A tyrosine on one of the target's helices lies at the middle of the site, with nonpolar and charged side chains around it. The target is a DUF3828 domain-containing protein from Moraxella, possibly just one domain of it, and the binder is a 75-residue helical minibinder. All structures and binding outcomes here are computed predictions, and none comes from an assay.

Target: MKKVLKKTAFLLALAPLAITYGHANPSDNQSKIAIAKKVISNLDQRIPTILSHADNDFSTIANYADFVAERDNYISCAPWDWIGGQDYVQSRINRSANYTLLKNGQVRARFNVGVQGGKPVEIVDFAFIKQNGRYVISDIIVDDTSFIQATIECLQESDYI

Starting binder: MEEIRREIDDLFEQLRRAPSDERAAIYRALDRLAFRIILLFLRSDDPEERRRYFAFYEEIMVRGFGLWREDARRQ

That tyrosine is the target's Y64. In the starting model, the binder's helix 2 meets it with D31, A34, F35 and I38, and helix 3 with Y57 and M61. Each mutant is made from the template, meaning the best design so far, and compared with it. Substituted positions always belong to the binder.

## Positions 28 and 50

With R to L at position 28 and R to F at position 50, the predicted interface is much less stable. In the template, R28 on helix 2 only grazes the target's Y160, while R50 on helix 3 forms a salt bridge with the target's D57. The mutant has no reliable pose. Phenylalanine cannot pair with a carboxylate, so the lost bridge is a plausible cause, though L28 may contribute.

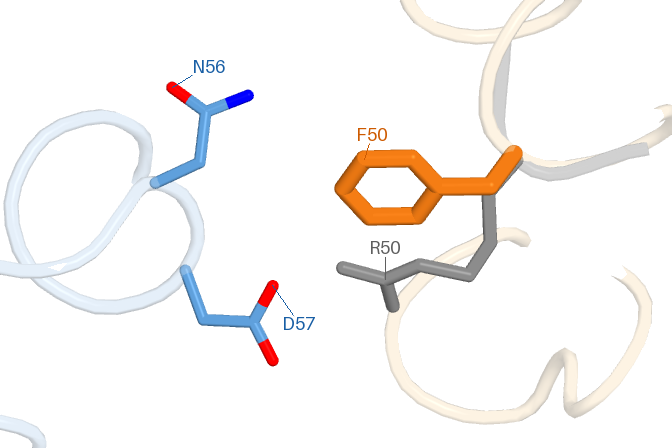
R to F at position 50 near the target's N56 and D57, with the old side chain gray, the new one orange and target residues blue. In every panel, a dashed line is a polar contact in that particular model; a bond that most other predictions lack is treated as absent in the text.

## Positions 31 and 35

D to Q at position 31 with F to H at position 35 seems to diminish predicted affinity sharply. D31 pairs with the target's R71, touches V68 and hydrogen-bonds to Y64 and Y160, although it sits near the like-charged D72. F35 lies against the target's I61, Y64, L155, Q156 and I161. No dependable placement emerges, and a smaller, polar histidine probably suits that largely nonpolar pocket poorly.

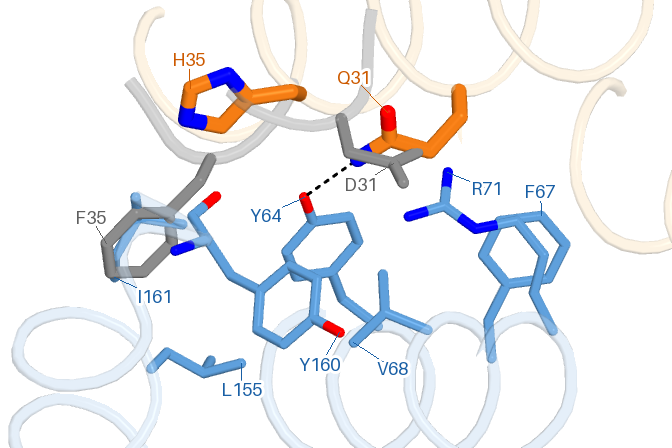
D to Q at position 31 and F to H at position 35, with the target's Y64, R71, L155 and I161.

## Positions 31 and 54

Relative to the template, D to A at position 31 with F to K at position 54 greatly weakens the predicted association. The binder docks differently. A31 now touches L11, L14 and A15 near the target's N-terminus, and position 54 on helix 3 moves from the target's T60 to its I161. The shift suggests that the original fit is lost, and the new contacts evidently do not make up for it.

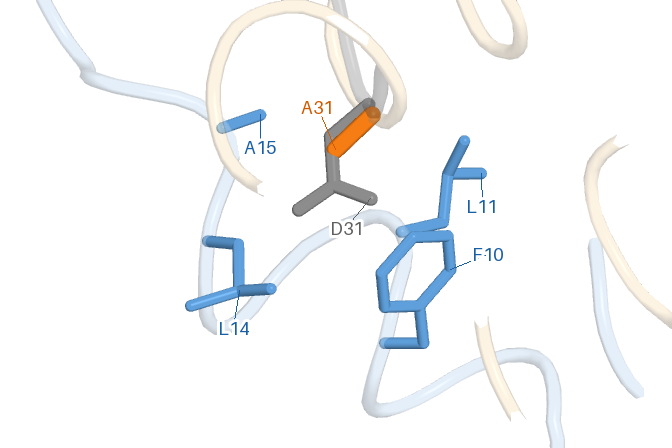
D to A at position 31, with the target's F10, L11, L14 and A15.

## Positions 35 and 41

The modelled grip loosens considerably with F to L at position 35 and F to H at position 41. Of the phenylalanine's partners on the target, L35 keeps only L155. Further along helix 2, H41 trades packing on the target's T60 for a hydrogen bond to D57. The binder's I38 shifts from the target's T60 to I61, and D31 loses touch with the target's V68. Leucine appears too small to span the pocket, making it the likelier culprit.

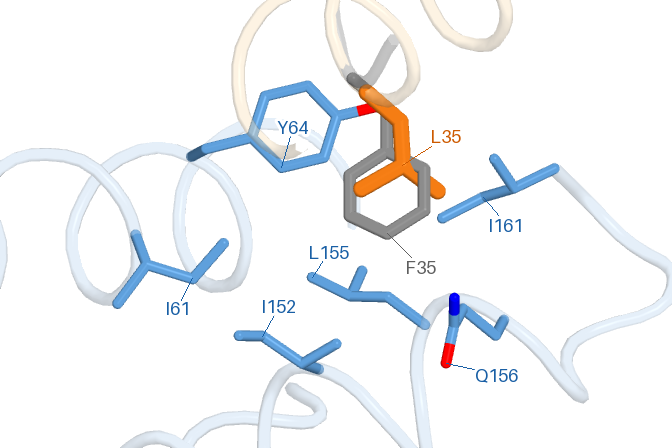
F to L at position 35 among the target's I61, Y64, L155 and I161.

## Positions 32 and 35

R to N at position 32 with F to I at position 35 is predicted to make a far worse binder. The template's R32 rests on the target's I161, beside the F35 pocket, and the mutant cannot be placed with confidence. Asparagine has less reach than arginine, and isoleucine lacks a broad ring, so both may withdraw packing from the same patch.

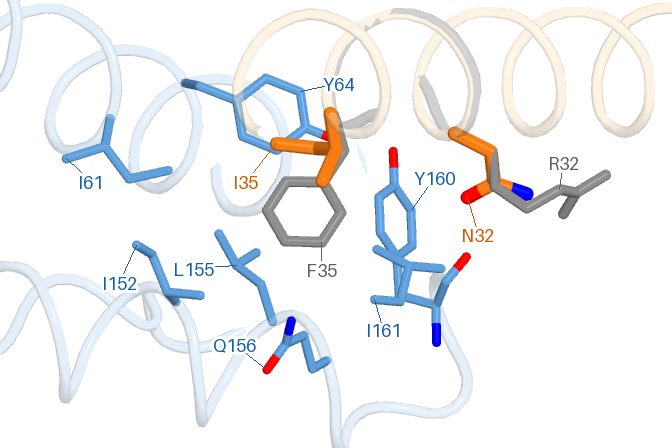
R to N at position 32 and F to I at position 35, with the target's Y64, L155 and I161.

## Positions 32 and 54

The computed effect of R to Y at position 32 and F to Q at position 54 is strongly negative. The original residues touch the target's I161 and T60 respectively, and the mutant's pose is uncertain. A rigid ring may not follow the path of arginine's flexible chain, while glutamine offers T60 less nonpolar surface. Either could be responsible.

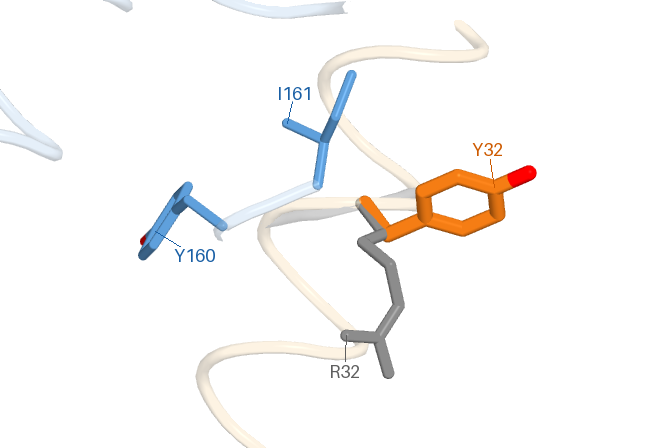
R to Y at position 32 beside the target's Y160 and I161.

## Positions 31 and 54

After D to Y at position 31 and F to H at position 54, the modelled interface is far less stable. No convincing pose remains. Tyrosine may crowd the space that D31 occupies among the target's Y64, V68 and R71, and histidine puts a more polar ring where F54 meets the target's T60.

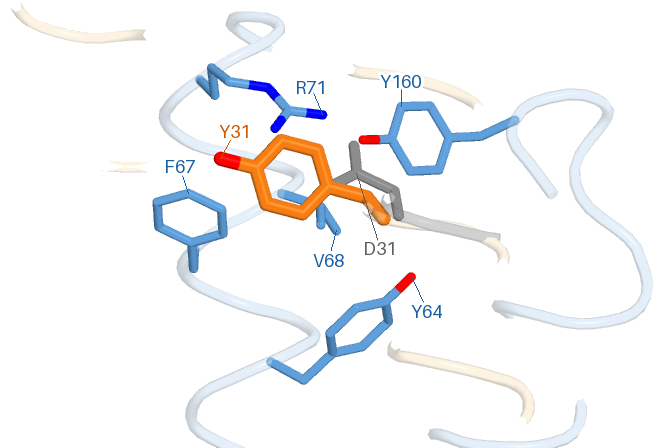
D to Y at position 31 near the target's Y64, V68, R71 and Y160.

## Positions 31 and 54

D to K at position 31 with F to Q at position 54 seems to cut predicted affinity severely. The model settles on no arrangement. Lysine might suit the target's D72, but it also brings a positive charge toward R71, the former partner of D31. The loss of the F54 ring at the target's T60 prevents a clean reading of the charge reversal.

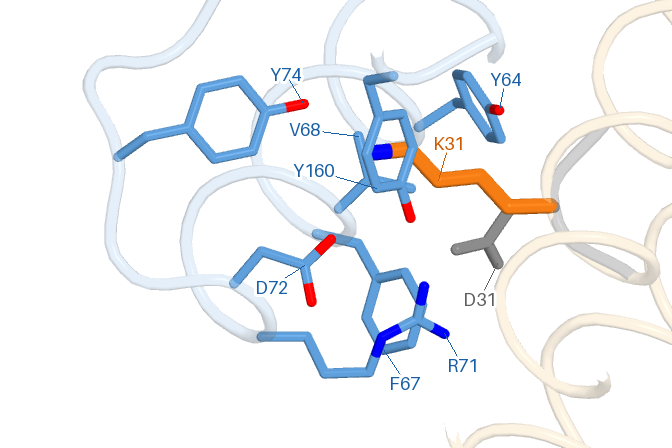
D to K at position 31 near the target's Y64, R71 and D72.

## Positions 31 and 38

Compared with the template, D to A at position 31 and I to T at position 38 weaken the computed association greatly. I38, on helix 2, normally lies against the target's T60 and Y64. The mutant lacks a credible pose, perhaps because both new side chains are smaller and leave gaps around Y64.

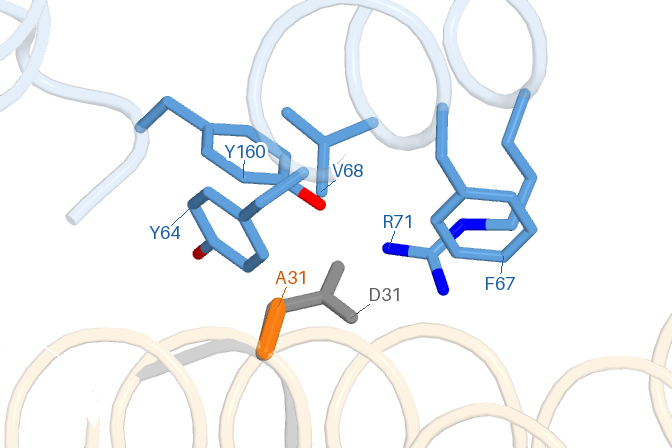
D to A at position 31 near the target's Y64, V68 and R71.

## Positions 32 and 39

With R to N at position 32 and L to Q at position 39, the predicted hold on the target slackens drastically. R32 and L39 flank F35 on helix 2, covering the target's I161 and I152. The mutant finds no firm placement, and polar amides are plausibly poor partners for those isoleucines.

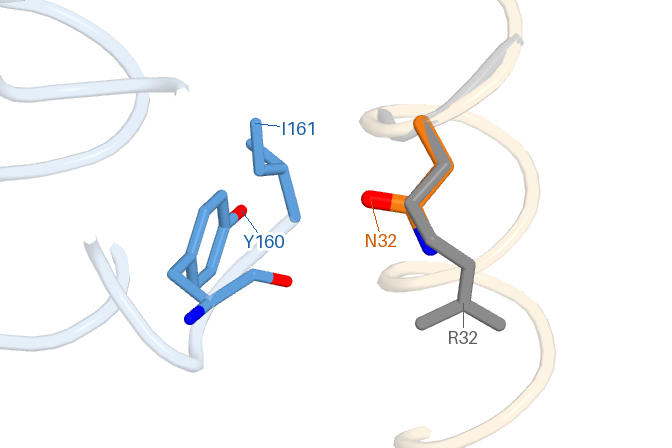
R to N at position 32 beside the target's Y160 and I161.

## Positions 31 and 35

D to W at position 31 with F to Y at position 35 probably makes a much worse binder, by prediction. Both residues border the target's Y64 in the template, and the mutant's position is unresolved. Tryptophan may be too bulky here, and tyrosine adds a hydroxyl that may find neither room nor a partner in the F35 pocket. The starting design is still the template.

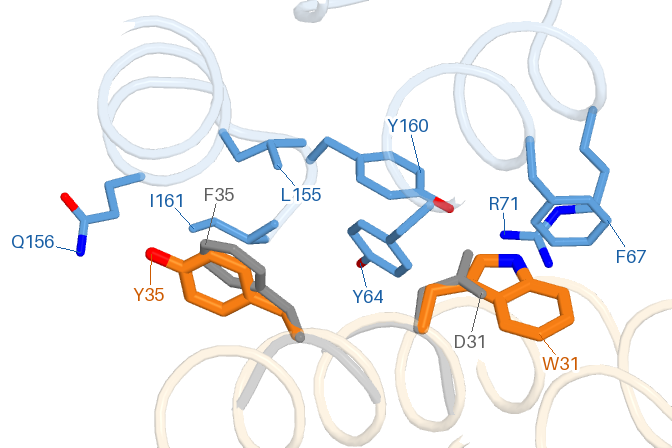
D to W at position 31 and F to Y at position 35, with the target's Y64, R71, L155 and I161.

## Positions 28 and 64

The predicted effect of R to K at position 28 and G to E at position 64 is positive. Where R28 merely brushes the target's Y160, K28 hydrogen-bonds to its backbone. G64 on helix 3 has no lasting contact, whereas E64 forms a salt bridge with the target's R71. The binder's F41 also picks up the target's N56.

Both substitutions add a polar link where there was little to lose, and glutamate generally favors a helix more than glycine does. Their shares cannot be separated, and both go into the new template.

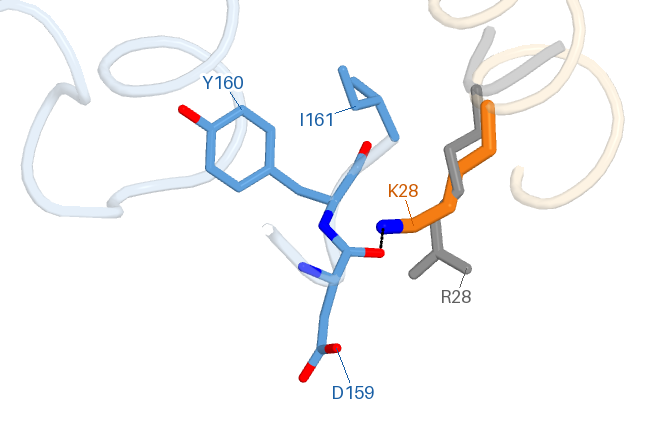
R to K at position 28 beside the target's D159, Y160 and I161.

## Positions 57 and 64

Following Y to T at position 57 and E to K at position 64, the computed interface is much less stable. The binder's Y57 packs from helix 3 against the target's T60 and Y64, which a short threonine may not reach. Lysine replaces the attraction to the target's R71 with likely repulsion. With no trustworthy pose, both explanations stay open.

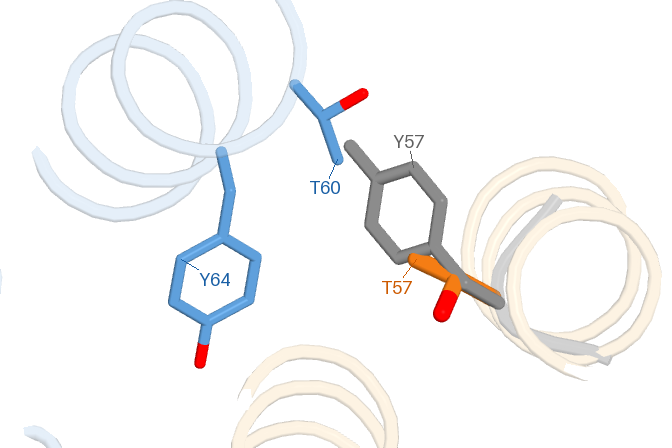
Y to T at position 57 beside the target's T60 and Y64.

## Positions 31 and 65

D to Y at position 31 with F to W at position 65 seems to reduce modelled affinity steeply. In this template D31 still pairs with the target's R71, and F65 on helix 3 touches the target's F67. The mutant has no well-defined pose. Tyrosine at 31 has now fared badly with different companions, which casts suspicion on its bulk without clearing W65.

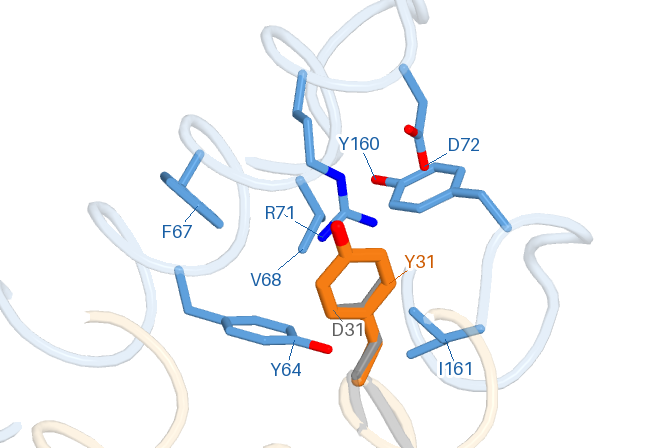
D to Y at position 31 near the target's Y64, F67, R71 and D72.

## Positions 41 and 65

Relative to the template, F to Q at position 41 with F to D at position 65 strengthens the predicted association. F41 lies against the target's N56, D57 and T60, whereas Q41 hydrogen-bonds to N56 and D57, plausibly a better match for this polar edge. D65 still touches the target's F67, so its own contacts explain little. The binder's I38 gains the target's I61, and F54 gains N56. Both substitutions are carried forward.

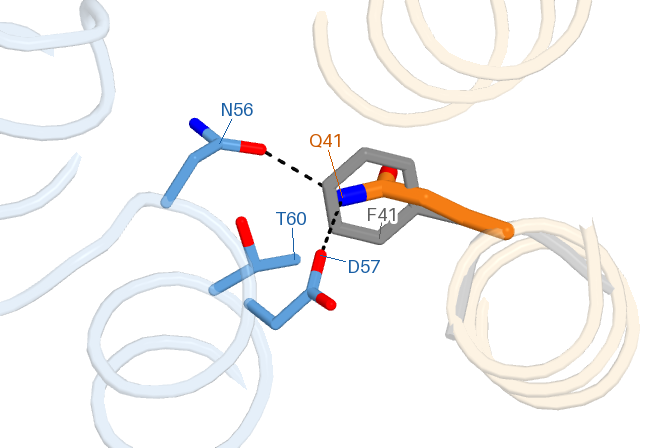
F to Q at position 41 beside the target's N56, D57 and T60.

## Positions 41 and 50

The computed grip loosens greatly with Q to E at position 41 and R to N at position 50. Both original residues engage the target's D57, and the mutant yields no reliable pose. Glutamate cannot donate glutamine's hydrogen bonds and brings a like charge toward D57, just as R50's salt bridge is removed. That combination probably leaves the acid poorly partnered.

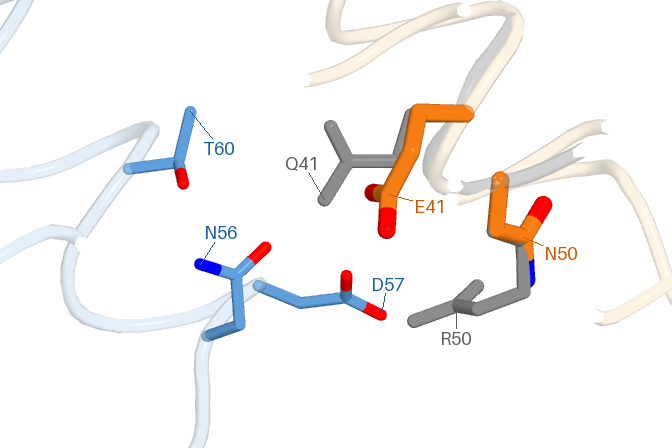
Q to E at position 41 and R to N at position 50, with the target's N56, D57 and T60.

## Positions 31 and 41

D to L at position 31 with Q to R at position 41 is predicted to make a better binder. L31 gives up the salt bridge to the target's R71 but escapes the like charge of D72. It keeps the backbone hydrogen bond to the target's Y64 and the packing on V68 and I161, and adds F67. R41 retains a hydrogen bond to the target's N56 and forms a salt bridge with D57.

Elsewhere, K28 reaches the target's I161 and the backbone of D159, and D65 pairs with R71. With E64 and D65 both serving that arginine, position 31 may be free to turn nonpolar. The gain belongs to the pair of substitutions, and this mutant becomes the template.

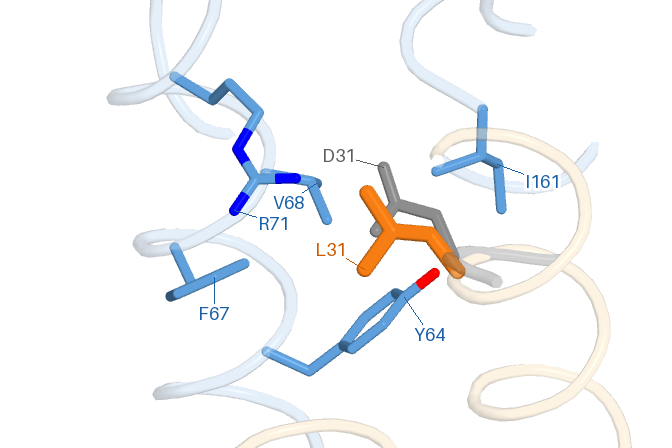
D to L at position 31 among the target's Y64, F67, V68, R71 and I161.

## Positions 35 and 39

The modelled effect of F to Y at position 35 and L to Q at position 39 is heavily negative. F35 now shares the target's I152 with L39, in addition to its original partners. The mutant cannot be docked convincingly. Both substitutions put polar groups into a mostly nonpolar patch, where shedding their water is probably costly.

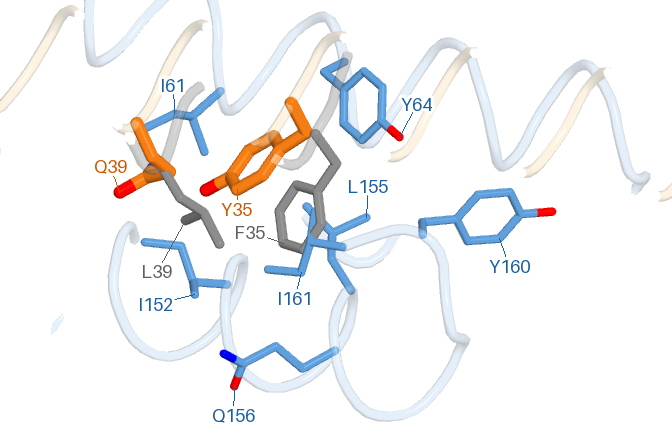
F to Y at position 35 and L to Q at position 39, with the target's I61, Y64, I152 and L155.

## Positions 31 and 50

With L to M at position 31 and R to W at position 50, the predicted interface is far less stable. No secure pose is found. Methionine is a fairly mild replacement for the leucine on the target's F67, V68 and I161, while tryptophan abolishes a salt bridge to D57. Every replacement of R50 has accompanied a large predicted loss, so it is the stronger suspect, though it is never changed alone.

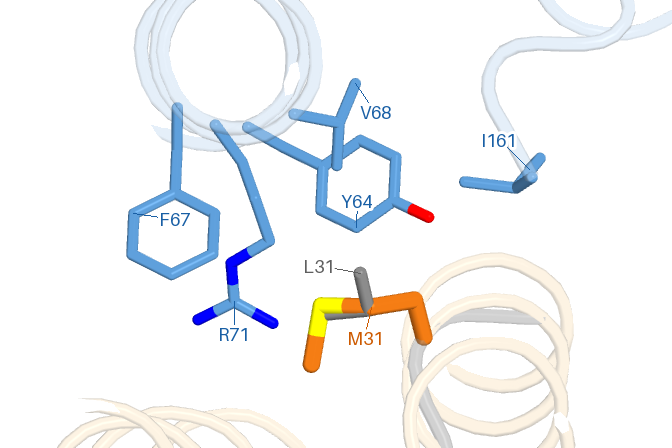
L to M at position 31 among the target's Y64, F67, V68 and I161.

## What this target wants

The best design carries K28, L31, R41, E64 and D65. Its interface is modelled with confidence, and it is predicted to bind far better than the starting design.

Final binder: MEEIRREIDDLFEQLRRAPSDERAAIYKALLRLAFRIILLRLRSDDPEERRRYFAFYEEIMVREDGLWREDARRQ

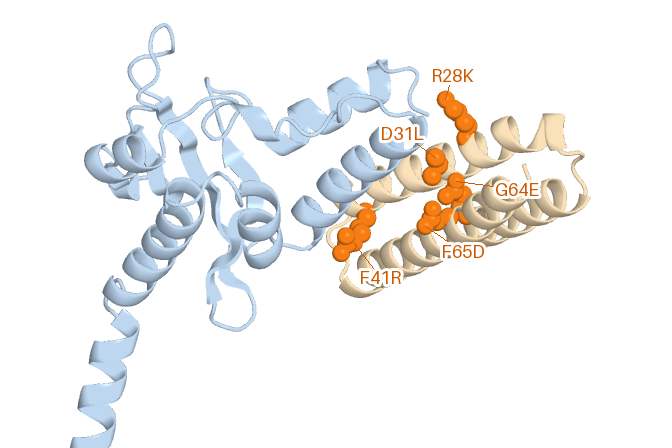
The whole final complex, with the target pale blue, the binder pale orange and side chains that differ from the start as orange spheres.

Because substitutions always come in pairs, preferences at single positions are inferences. The predictions favor a nonpolar center around the target's Y64. Phenylalanine at binder position 35 fills the pocket bounded by the target's I61, Y64, I152, L155, Q156 and I161, and no mutant with H, L, I or Y there holds up. The binder's I38, L39, F54, Y57 and M61 extend the packing, and R32 covers the target's I161. Leucine suits position 31, at least when acids elsewhere pair with the target's R71.

Around that center, the predictions favor complementary charge. R41 and R50 face the target's D57, while E64 and D65 face its R71. K28 pairs with the target's D72 in the final model and hydrogen-bonds to the backbone of D159 and Y160.

They disfavor bulky aromatics at position 31, smaller or more polar residues in the packed center, loss of the arginine at position 50, and like charges aimed at the target's D57 or R71.